Q: The target is a DUF302 domain-containing protein from Rhodobacterales, and the binder is an antibody Fv.

Target: MKKLLAMLALAAGPALAEEVVTYDTDQSFDDVTFGLESAIIDAGLVIDHVSHTGDMLERTRADVGSDVVIFDHADIYSFCSAQLSREVMEADPMNVMFCPYDIFVMVRHDAPEVTTIGFRAYPEGEMQKIHDLLDGLARTAIGLD

Starting design: VH: QVQLQESGPGLVKPSETLSLTCTVSGFSIKDDQWHWVRQAPGKGLEWLGVINSFGGTKYNTPFTSRLTISVDTSKNQFSLKLSSVTAADTAVYYCARETRSGEYHWGQGTLVTVSS VL: EIVLTQSPDFQSVTPKEKVTITCRASQSVSNYLHWYQQKPDQSPKLLIKHASTLLSGIPSRFSGSGSGTDFTLTINSLEAEDAATYYCQQHQKSPKTFGQGTKLEIK

Structure prediction before any mutation:
Amino acid sequence: MKKLLAMLALAAGPALAEEVVTYDTDQSFDDVTFGLESAIIDAGLVIDHVSHTGDMLERTRADVGSDVVIFDHADIYSFCSAQLSREVMEADPMNVMFCPYDIFVMVRHDAPEVTTIGFRAYPEGEMQKIHDLLDGLARTAIGLD
Amino acid sequence: QVQLQESGPGLVKPSETLSLTCTVSGFSIKDDQWHWVRQAPGKGLEWLGVINSFGGTKYNTPFTSRLTISVDTSKNQFSLKLSSVTAADTAVYYCARETRSGEYHWGQGTLVTVSS
Amino acid sequence: EIVLTQSPDFQSVTPKEKVTITCRASQSVSNYLHWYQQKPDQSPKLLIKHASTLLSGIPSRFSGSGSGTDFTLTINSLEAEDAATYYCQQHQKSPKTFGQGTKLEIK
């Protein structure tokens, strides 16, 4: 009974803790997004889309009947790598479900002095190439190794 | 200690290009963000633009057609070129470092006069 | 573009008095607002970053408060050396803009 519960708790706990990779900084939202855009372009990548999710949520807050301000800012940068996308989808075409690759930058309303950059966790195996790319870009955007 | 020093001609003729260099000592220009700001005599501060360590730039809207900011990492310098100047571009020009913790450190400033 | 409006434009103040300078932003800048002091013929000096964080080496008589659109710089016992022009600057969004300045003189 305890051994089965320990196995279930281990699977639930680590998966929840590892579902997102984030870094916090006291740099402004503008400076972090500037660093991220520059890092993506310097890596030879093209930004396909920037979703201004924070602006959309605030603009629509009254329309959906909410009193809650979630973000001061939240943008999502979507991009692909022709090389890496081909590699991972040649290995498994179902990896199309992970395209495009997203990095988010946010400032929560309840912590306005902190800017967070992050991305989702990717499955083990070939998709770790994408995880490593995004982690490198996120760290570079805020001046980490 | 980190020091920033602006250099360049103090007098520029109308329609010519204003060119300034900021030399950074005590810190690698490969980190942080590097700004140009100016101040016309008796006036307030005007942000011109920024360059980051990757060569990415952002310019203030009125200057997008005339302003170029560049970095030379081998000399630990960043530069400003402002084309087609007029008397309205007469100002003290400052370079500034923005640290990752949001601190701004300013150079001494250099006066550039645009006159015939 | 985010416009910063300072108040007052000018103030003549007796030493030891409390001085309050305000900065109003045309749209929210969260806490990404800096306060600078500039003396004649000098570069601006950063006093306060992120609305309220006093930089090392700045006298404790300086303090900042506010978030969003309304910000205040306070000098709690003015010294003669505090005669200068004070600027707020937002760095939430490019172009990074400055207030028009507040000139502070000592009687």
């Amino acid at each position: 009974m305890k051994k089965l519960l320990a196995m279930l708790a281990l699977a639930a706990g680590p998966a929840l803790a590892e579902e997102v990779v984030t870094y916090d900084t006291d740099q402004s939202f503008d400076d972090v997004t500037f660093g991220l855009e520059s890092a993506i372009i310097d890596a030879g990548l093209v930004i396909d889309h920037v979703s201004h999710t924070g602006d959309m949520l605030e603009r629509t807050r009254a329309d959906v009947g909410s009193d809650v301000v979630i973000f001061d800012h939240a943008d999502i940068y979507s991009f692909c790598s022709a090389q890496l996308s081909r590699e991972v989808m040649e290995a498994d075409p179902m990896n199309v479900m992970f395209c495009p690759y997203d990095i988010f930058v946010m400032v929560r309303h309840d912590a306005p002095e902190v800017t967070t950059i992050g991305f989702r966790a990717y499955p083990e195996g070939e998709m770790q190439k994408i995880h490593d790319l995004l982690d490198g870009l996120a760290r570079t955007a805020i001046g980490l190794d | 200690q980190v020091q920033l020093q602006e250099s360049g001609p103090g007098l520029v003729k109308p329609s010519e290009t204003l060119s300034l260099t900021c030399t950074v000592s005590g810190f690698s220009i490969k980190d942080d963000q590097w700004h140009w700001v100016r101040q016309a005599p008796g006036k307030g501060l005007e942000w011109l633009g920024v360059i980051n360590s990757f060569g990415g730039t952002k310019y203030n809207t009125p200057f997008t057609s005339r302003l170029t900011i560049s970095v030379d990492t081998s000399k630990n310098q960043f530069s400003l070129k402002l084309s087609s100047v007029t008397a309205a571009d007469t100002a003290v020009y400052y370079c500034a470092r923005e640290t990752r913790s949001g601190e701004y450190h300013w150079g001494q400033g250099t006066l550039v006069t645009v006159s015939s | 573009e985010i416009v910063l409006t300072q108040s007052p434009d000018f103030q003549s103040v007796t030493p030891k008095e409390k001085v309050t300078i305000t900065c109003r932003a045309s749209q929210s800048v969260s806490n990404y607002l800096h306060w600078y002091q500039q003396k004649p013929d000098q570069s601006p000096k950063l006093l306060i970053k992120h609305a309220s964080t006093l930089l090392s080496g700045i006298p404790s008589r300086f303090s900042g408060s506010g978030s969003g659109t309304d910000f205040t710089l306070t000098i709690n016992s003015l010294e003669a050396e505090d005669a200068a022009t004070y600027y707020c600057q937002q760095h939430q969004k490019s172009p990074k803009t400055f207030g028009q300045g507040t000139k502070l003189e000592i009687k």

How does the design sit on the target?

A: All the structures and outcomes here are computed predictions, not measurements. Numbering runs sequentially along the target, heavy chain (HC) and light chain (LC).

HC Gln33, Val50, Asn52 and Lys58 surround target Phe34, while HC Phe54 lies against target Ser38, Asp42 and Thr140. HC Lys58 and LC Lys96 form salt bridges with target Asp30 and Asp31, respectively. LC Asn31, Tyr32 and His50 meet the target loops around Asp26 and Glu113.

Q: What does HC G56L do in the first trial?

A: Predicted binding is weaker, so the starting design remains the reference, the best so far. HC Gly56 only grazes target Phe34 and Ser38. The variant cannot be placed reliably, so its contacts offer no explanation.

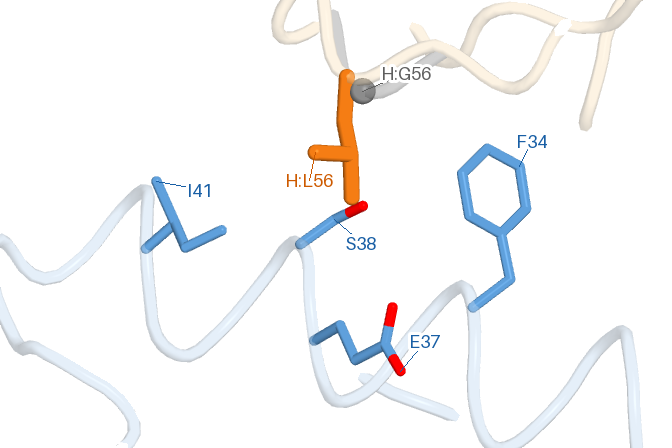
HC G56L laid onto the earlier pose near target Phe34, Glu37, Ser38 and Ile41, with the old residue gray, the new orange and the target blue. Each close-up shows one of several predicted models, with close polar atoms joined by dashes; some don't hold up in repeat predictions, and the text doesn't count them.

Q: What about HC V50M with LC N31V/Y32A/H50R?

A: The predicted effect is strongly negative, and no dependable pose emerges. In the reference, HC Val50 touches target Phe34, while LC Asn31 and His50 touch target Glu113 and Asp26. LC Tyr32 hydrogen-bonds to target Thr115 and the Pro112 backbone, which an alanine side chain cannot do. That loss may matter, but any of the changes could contribute.

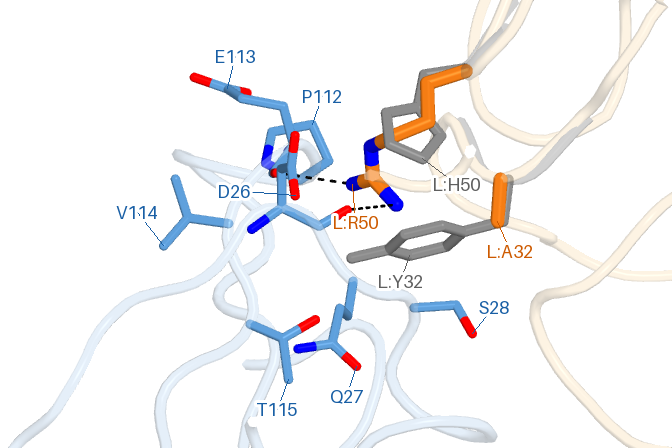
LC Y32A/H50R beside target Asp26, Ser28, Pro112 and Thr115.

Q: How does HC F54P fare?

A: Predicted affinity increases greatly, and this becomes the reference. Proline keeps phenylalanine's contacts with target Ser38 and Asp42 and trades Thr140 for Ala39. Its compact ring and restricted backbone may fit the loop better to the target helix. Elsewhere, LC Ser30 gains a hydrogen bond to the target Pro112 backbone, although bonds to target Thr115 and His73 disappear.

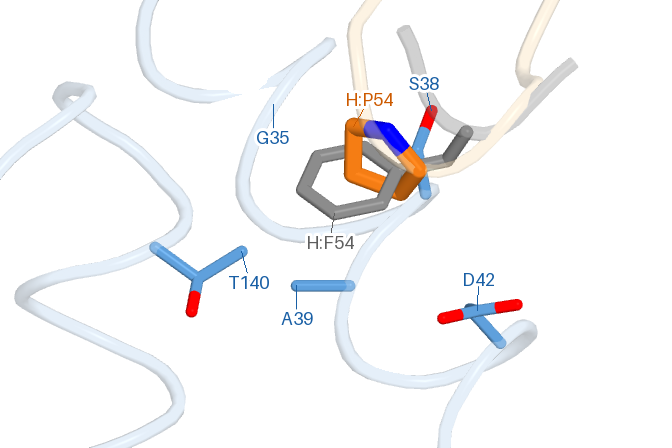
HC F54P with target Ser38, Ala39, Asp42 and Thr140.

Q: And LC N31D/Y32I/K93F/S94T?

A: Predicted binding is much weaker. LC Asp31 puts a negative charge beside target Glu113, where asparagine is neutral. LC Tyr32 in the reference lies along target Asp26 to Ser28 and bonds to the Gln27 and Glu113 backbones, whereas isoleucine hardly reaches these loops. Repulsion and lost contact are both plausible causes. LC Phe93 and Thr94 meet target Asp30 much as their predecessors do.

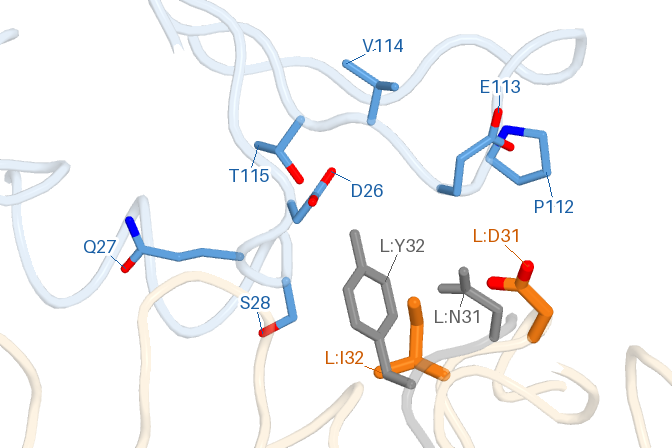
LC N31D/Y32I near target Gln27, Ser28, Pro112 and Glu113.

Q: What comes of HC P54Y/G56S/S101K with LC N31K?

A: This set is predicted to impair binding severely. HC Tyr54 retains target Ser38 and Asp42 but loses Ala39, and HC Lys101 finds no lasting partner. HC Ser56 now rests on target Phe34, and LC Lys31 adds a salt bridge to target Asp26, yet these gains do not rescue the design. Since proline outperforms phenylalanine at HC position 54, restoring an aromatic ring is a likely cost.

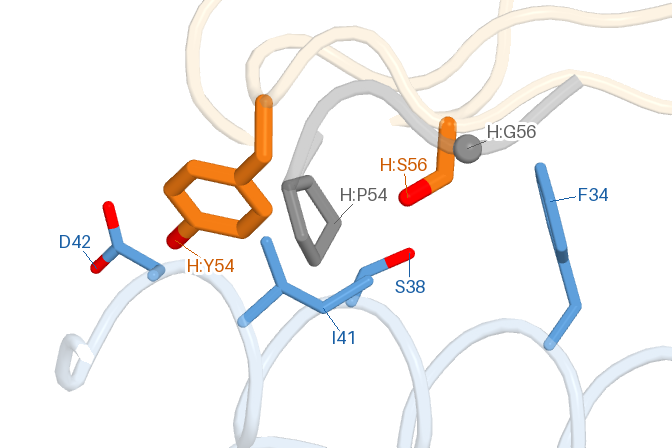
HC P54Y/G56S near target Phe34, Ser38 and Asp42, with the old binder laid onto the new pose.

Q: What happens with HC Q33F/G102Q and LC Q92N/S94T?

A: The predicted effect is positive, and all four changes enter the reference. HC Phe33 contacts target Asp31 as well as Phe34, offering an aromatic partner for that ring. HC Gln102 reaches target Gln27 and hydrogen-bonds to Ser28 and Asp31, where glycine has no stable contact. LC Asn92 loses a backbone bond to target Ser28, while LC Thr94 keeps its side-chain bond to target Asp30 but not the backbone one. The HC gains may outweigh these losses, though no change is isolated.

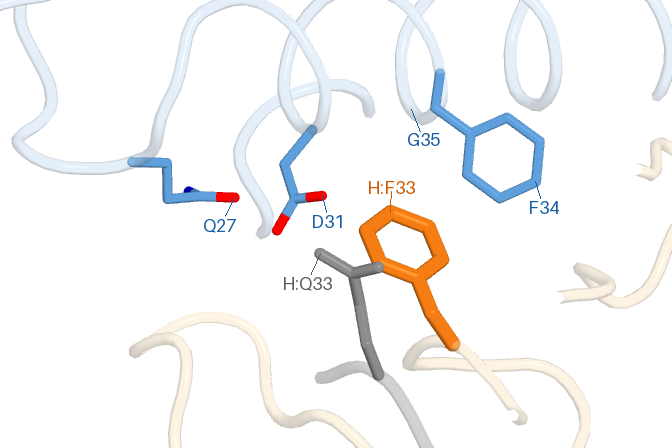
HC Q33F beside target Asp31, Phe34 and Gly35.

Q: How about HC N52K/E98N with LC Y32T/N92H?

A: Predicted affinity decreases sharply, and the variant's pose is uncertain. Replacing HC Glu98 removes a like charge near target Asp31, which might seem helpful. But the set also replaces HC Asn52 against target Phe34, and LC Tyr32 with its bonds to the target backbone. Their separate effects cannot be resolved.

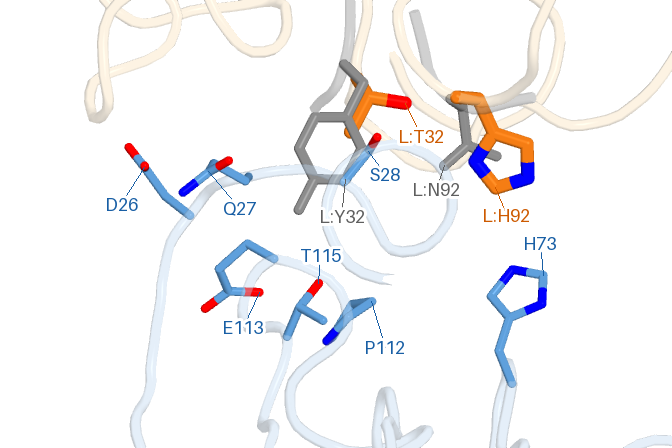
LC Y32T/N92H near target Asp26, Gln27, Ser28 and His73.

Q: What does the trial of HC F33H/N52R with LC N31S show?

A: Predicted binding is reduced. HC His33 keeps target Asp31 and Phe34 as partners, and HC Arg52 reaches beyond target Phe34 to Ser38 and the Thr140 backbone. However, HC Pro54 loses target Ser38, HC Arg100 loses its bond to target Ala141, and LC Ser31 nearly lets go of target Glu113. The long arginine may disturb its neighbours, despite new backbone bonds from its loop.

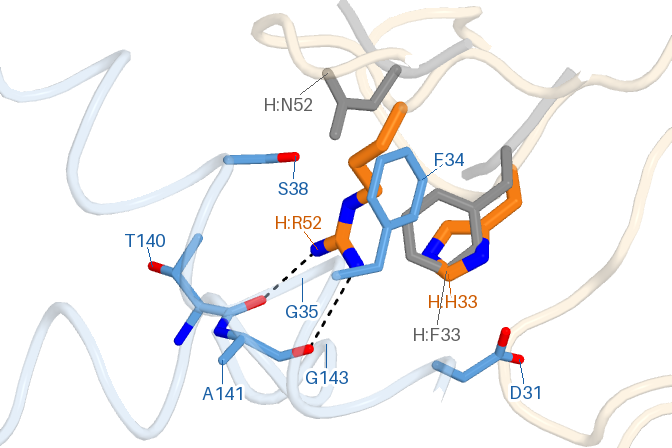
HC F33H/N52R with target Asp31, Phe34, Ser38 and Thr140.

Q: And HC D31H/N52S/G56L?

A: Predicted binding is stronger, making this the new reference. HC Leu56 lies across target Phe34, Glu37, Ser38 and Ile41, covering partly hydrophobic surface that glycine cannot. HC Ser52 stays against target Phe34 and adds a hydrogen bond to Ser38, while HC His31 only brushes target Asp145. HC G56L alone is unfavourable in the starting design, so leucine may need the smaller HC Ser52 or an earlier change such as HC F54P.

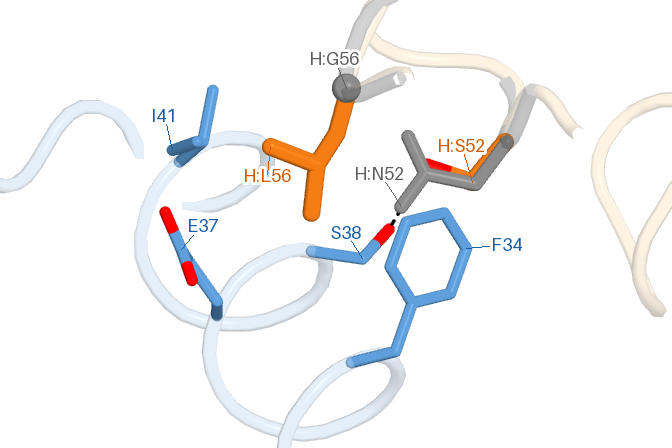
HC N52S/G56L beside target Phe34, Glu37, Ser38 and Ile41.

Q: What is the effect of HC P54R with LC N31K/N92K?

A: The predicted effect is negative. HC Arg54 forms a salt bridge with target Asp42, as does LC Lys31 with target Asp26, while LC Lys92 stays peripheral. But proline's packing against target Ser38 and Ile41 is gone, and HC Leu56 also loses Ile41. Close fit on this helix appears to matter more than added charge pairs.

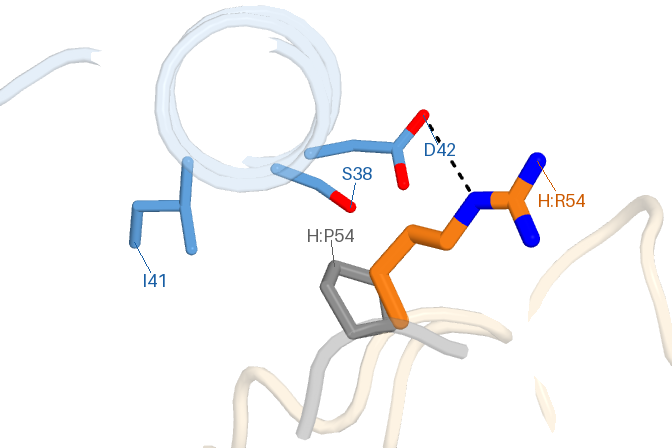
HC P54R with target Ser38, Ile41 and Asp42.

Q: Where does HC S52D/Q102L with LC S30T/N31S lead?

A: Predicted affinity decreases. HC Leu102 touches target Asp26 and Gln27 but cannot reproduce glutamine's hydrogen bonds to Ser28 and Asp31. HC Asp52 keeps serine's contacts, although HC Pro54 loses target Ser38 and Ile41. LC Thr30 drops the bond to target Pro112, while LC Ser31 gains bonds to target Glu113. The cost may be spread over several sites.

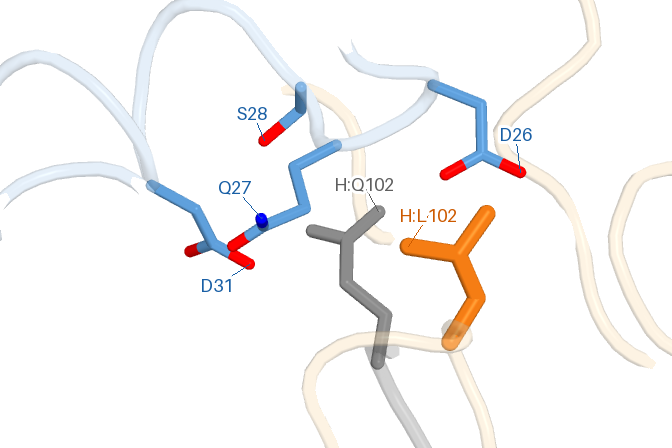
HC Q102L near target Asp26, Gln27, Ser28 and Asp31.

Q: What about LC Y32H alone?

A: It is predicted to impair binding. Histidine still touches target Ser28 but loses tyrosine's packing with Gln27 and its bonds to the Asp26, Gln27 and Glu113 backbones. The shorter side chain probably cannot bridge both target loops.

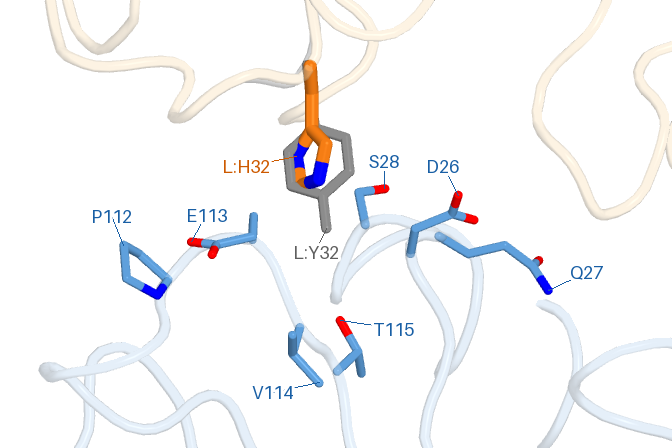
LC Y32H with target Asp26, Gln27, Ser28 and Glu113.

Q: How does HC K58R compare?

A: Predicted binding is essentially unchanged, so the reference keeps lysine. Arginine preserves the salt bridge to target Asp30 and the contact with Phe34. It adds a salt bridge to target Glu37 and hydrogen bonds to Thr33 and the Asp30 backbone. The contacts do not explain why this brings no gain.

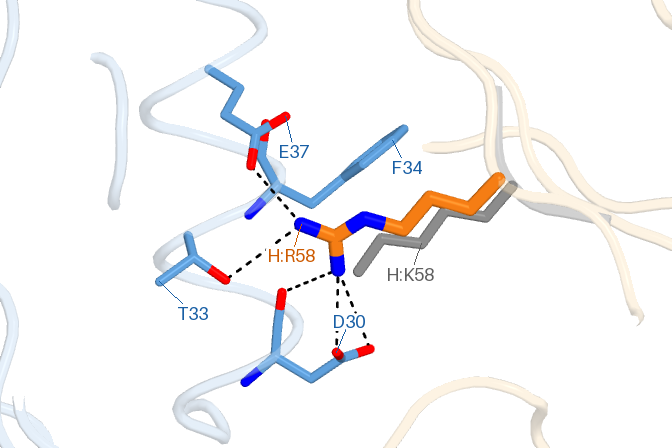
HC K58R beside target Asp30, Thr33, Phe34 and Glu37.

Q: And LC H50N?

A: The predicted effect is about neutral, and the reference stands. Asparagine gives up histidine's contact with target Asp26, and some hydrogen bonds from HC Arg100 and Gln102 also disappear. This suggests that not every polar contact here is essential.

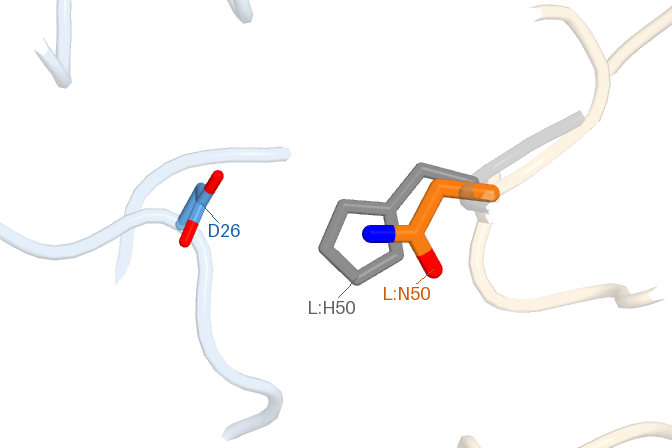
LC H50N near target Asp26.

Q: Which design is best overall?

A: It carries HC D31H/Q33F/N52S/F54P/G56L/G102Q and LC Q92N/S94T. Its predicted binding is much stronger than the starting design's, and its interface is modelled with confidence.

Final design: VH: QVQLQESGPGLVKPSETLSLTCTVSGFSIKHDFWHWVRQAPGKGLEWLGVISSPGLTKYNTPFTSRLTISVDTSKNQFSLKLSSVTAADTAVYYCARETRSQEYHWGQGTLVTVSS VL: EIVLTQSPDFQSVTPKEKVTITCRASQSVSNYLHWYQQKPDQSPKLLIKHASTLLSGIPSRFSGSGSGTDFTLTINSLEAEDAATYYCQQHNKTPKTFGQGTKLEIK

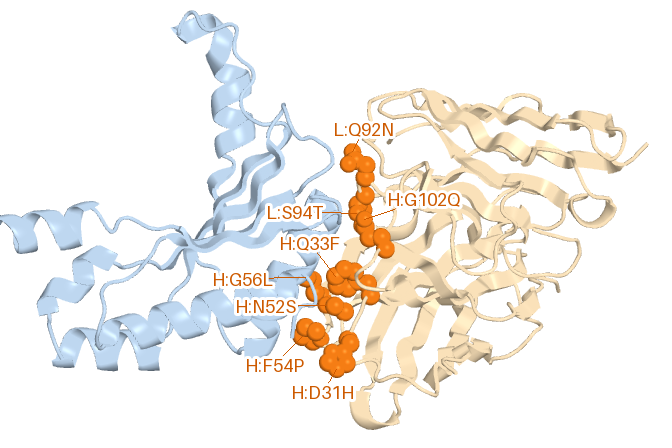
The final complex, with the target pale blue, the binder pale orange and side chains that differ from the start as orange spheres.

Q: What does this target want from a binder?

A: The predictions favor close packing along the target helix from Phe34 to Asp42. Proline at HC position 54 has the clearest support. Aromatic HC Phe33, small polar Ser52 and hydrophobic Leu56 complete that surface, though each succeeds only as part of a group.

At the target loops, they favor LC Tyr32 for its reach and hydrogen bonding and, less certainly, polar HC Gln102. Target Asp30 and Asp31 are met by positive side chains: LC Lys96, and lysine or arginine at HC position 58.

They disfavor replacing LC Tyr32 or putting a bulky residue at HC position 54. Sets with a charged residue at HC position 52 or LC position 31 also fare poorly, and extra salt bridges do not appear to repay lost packing on the helix.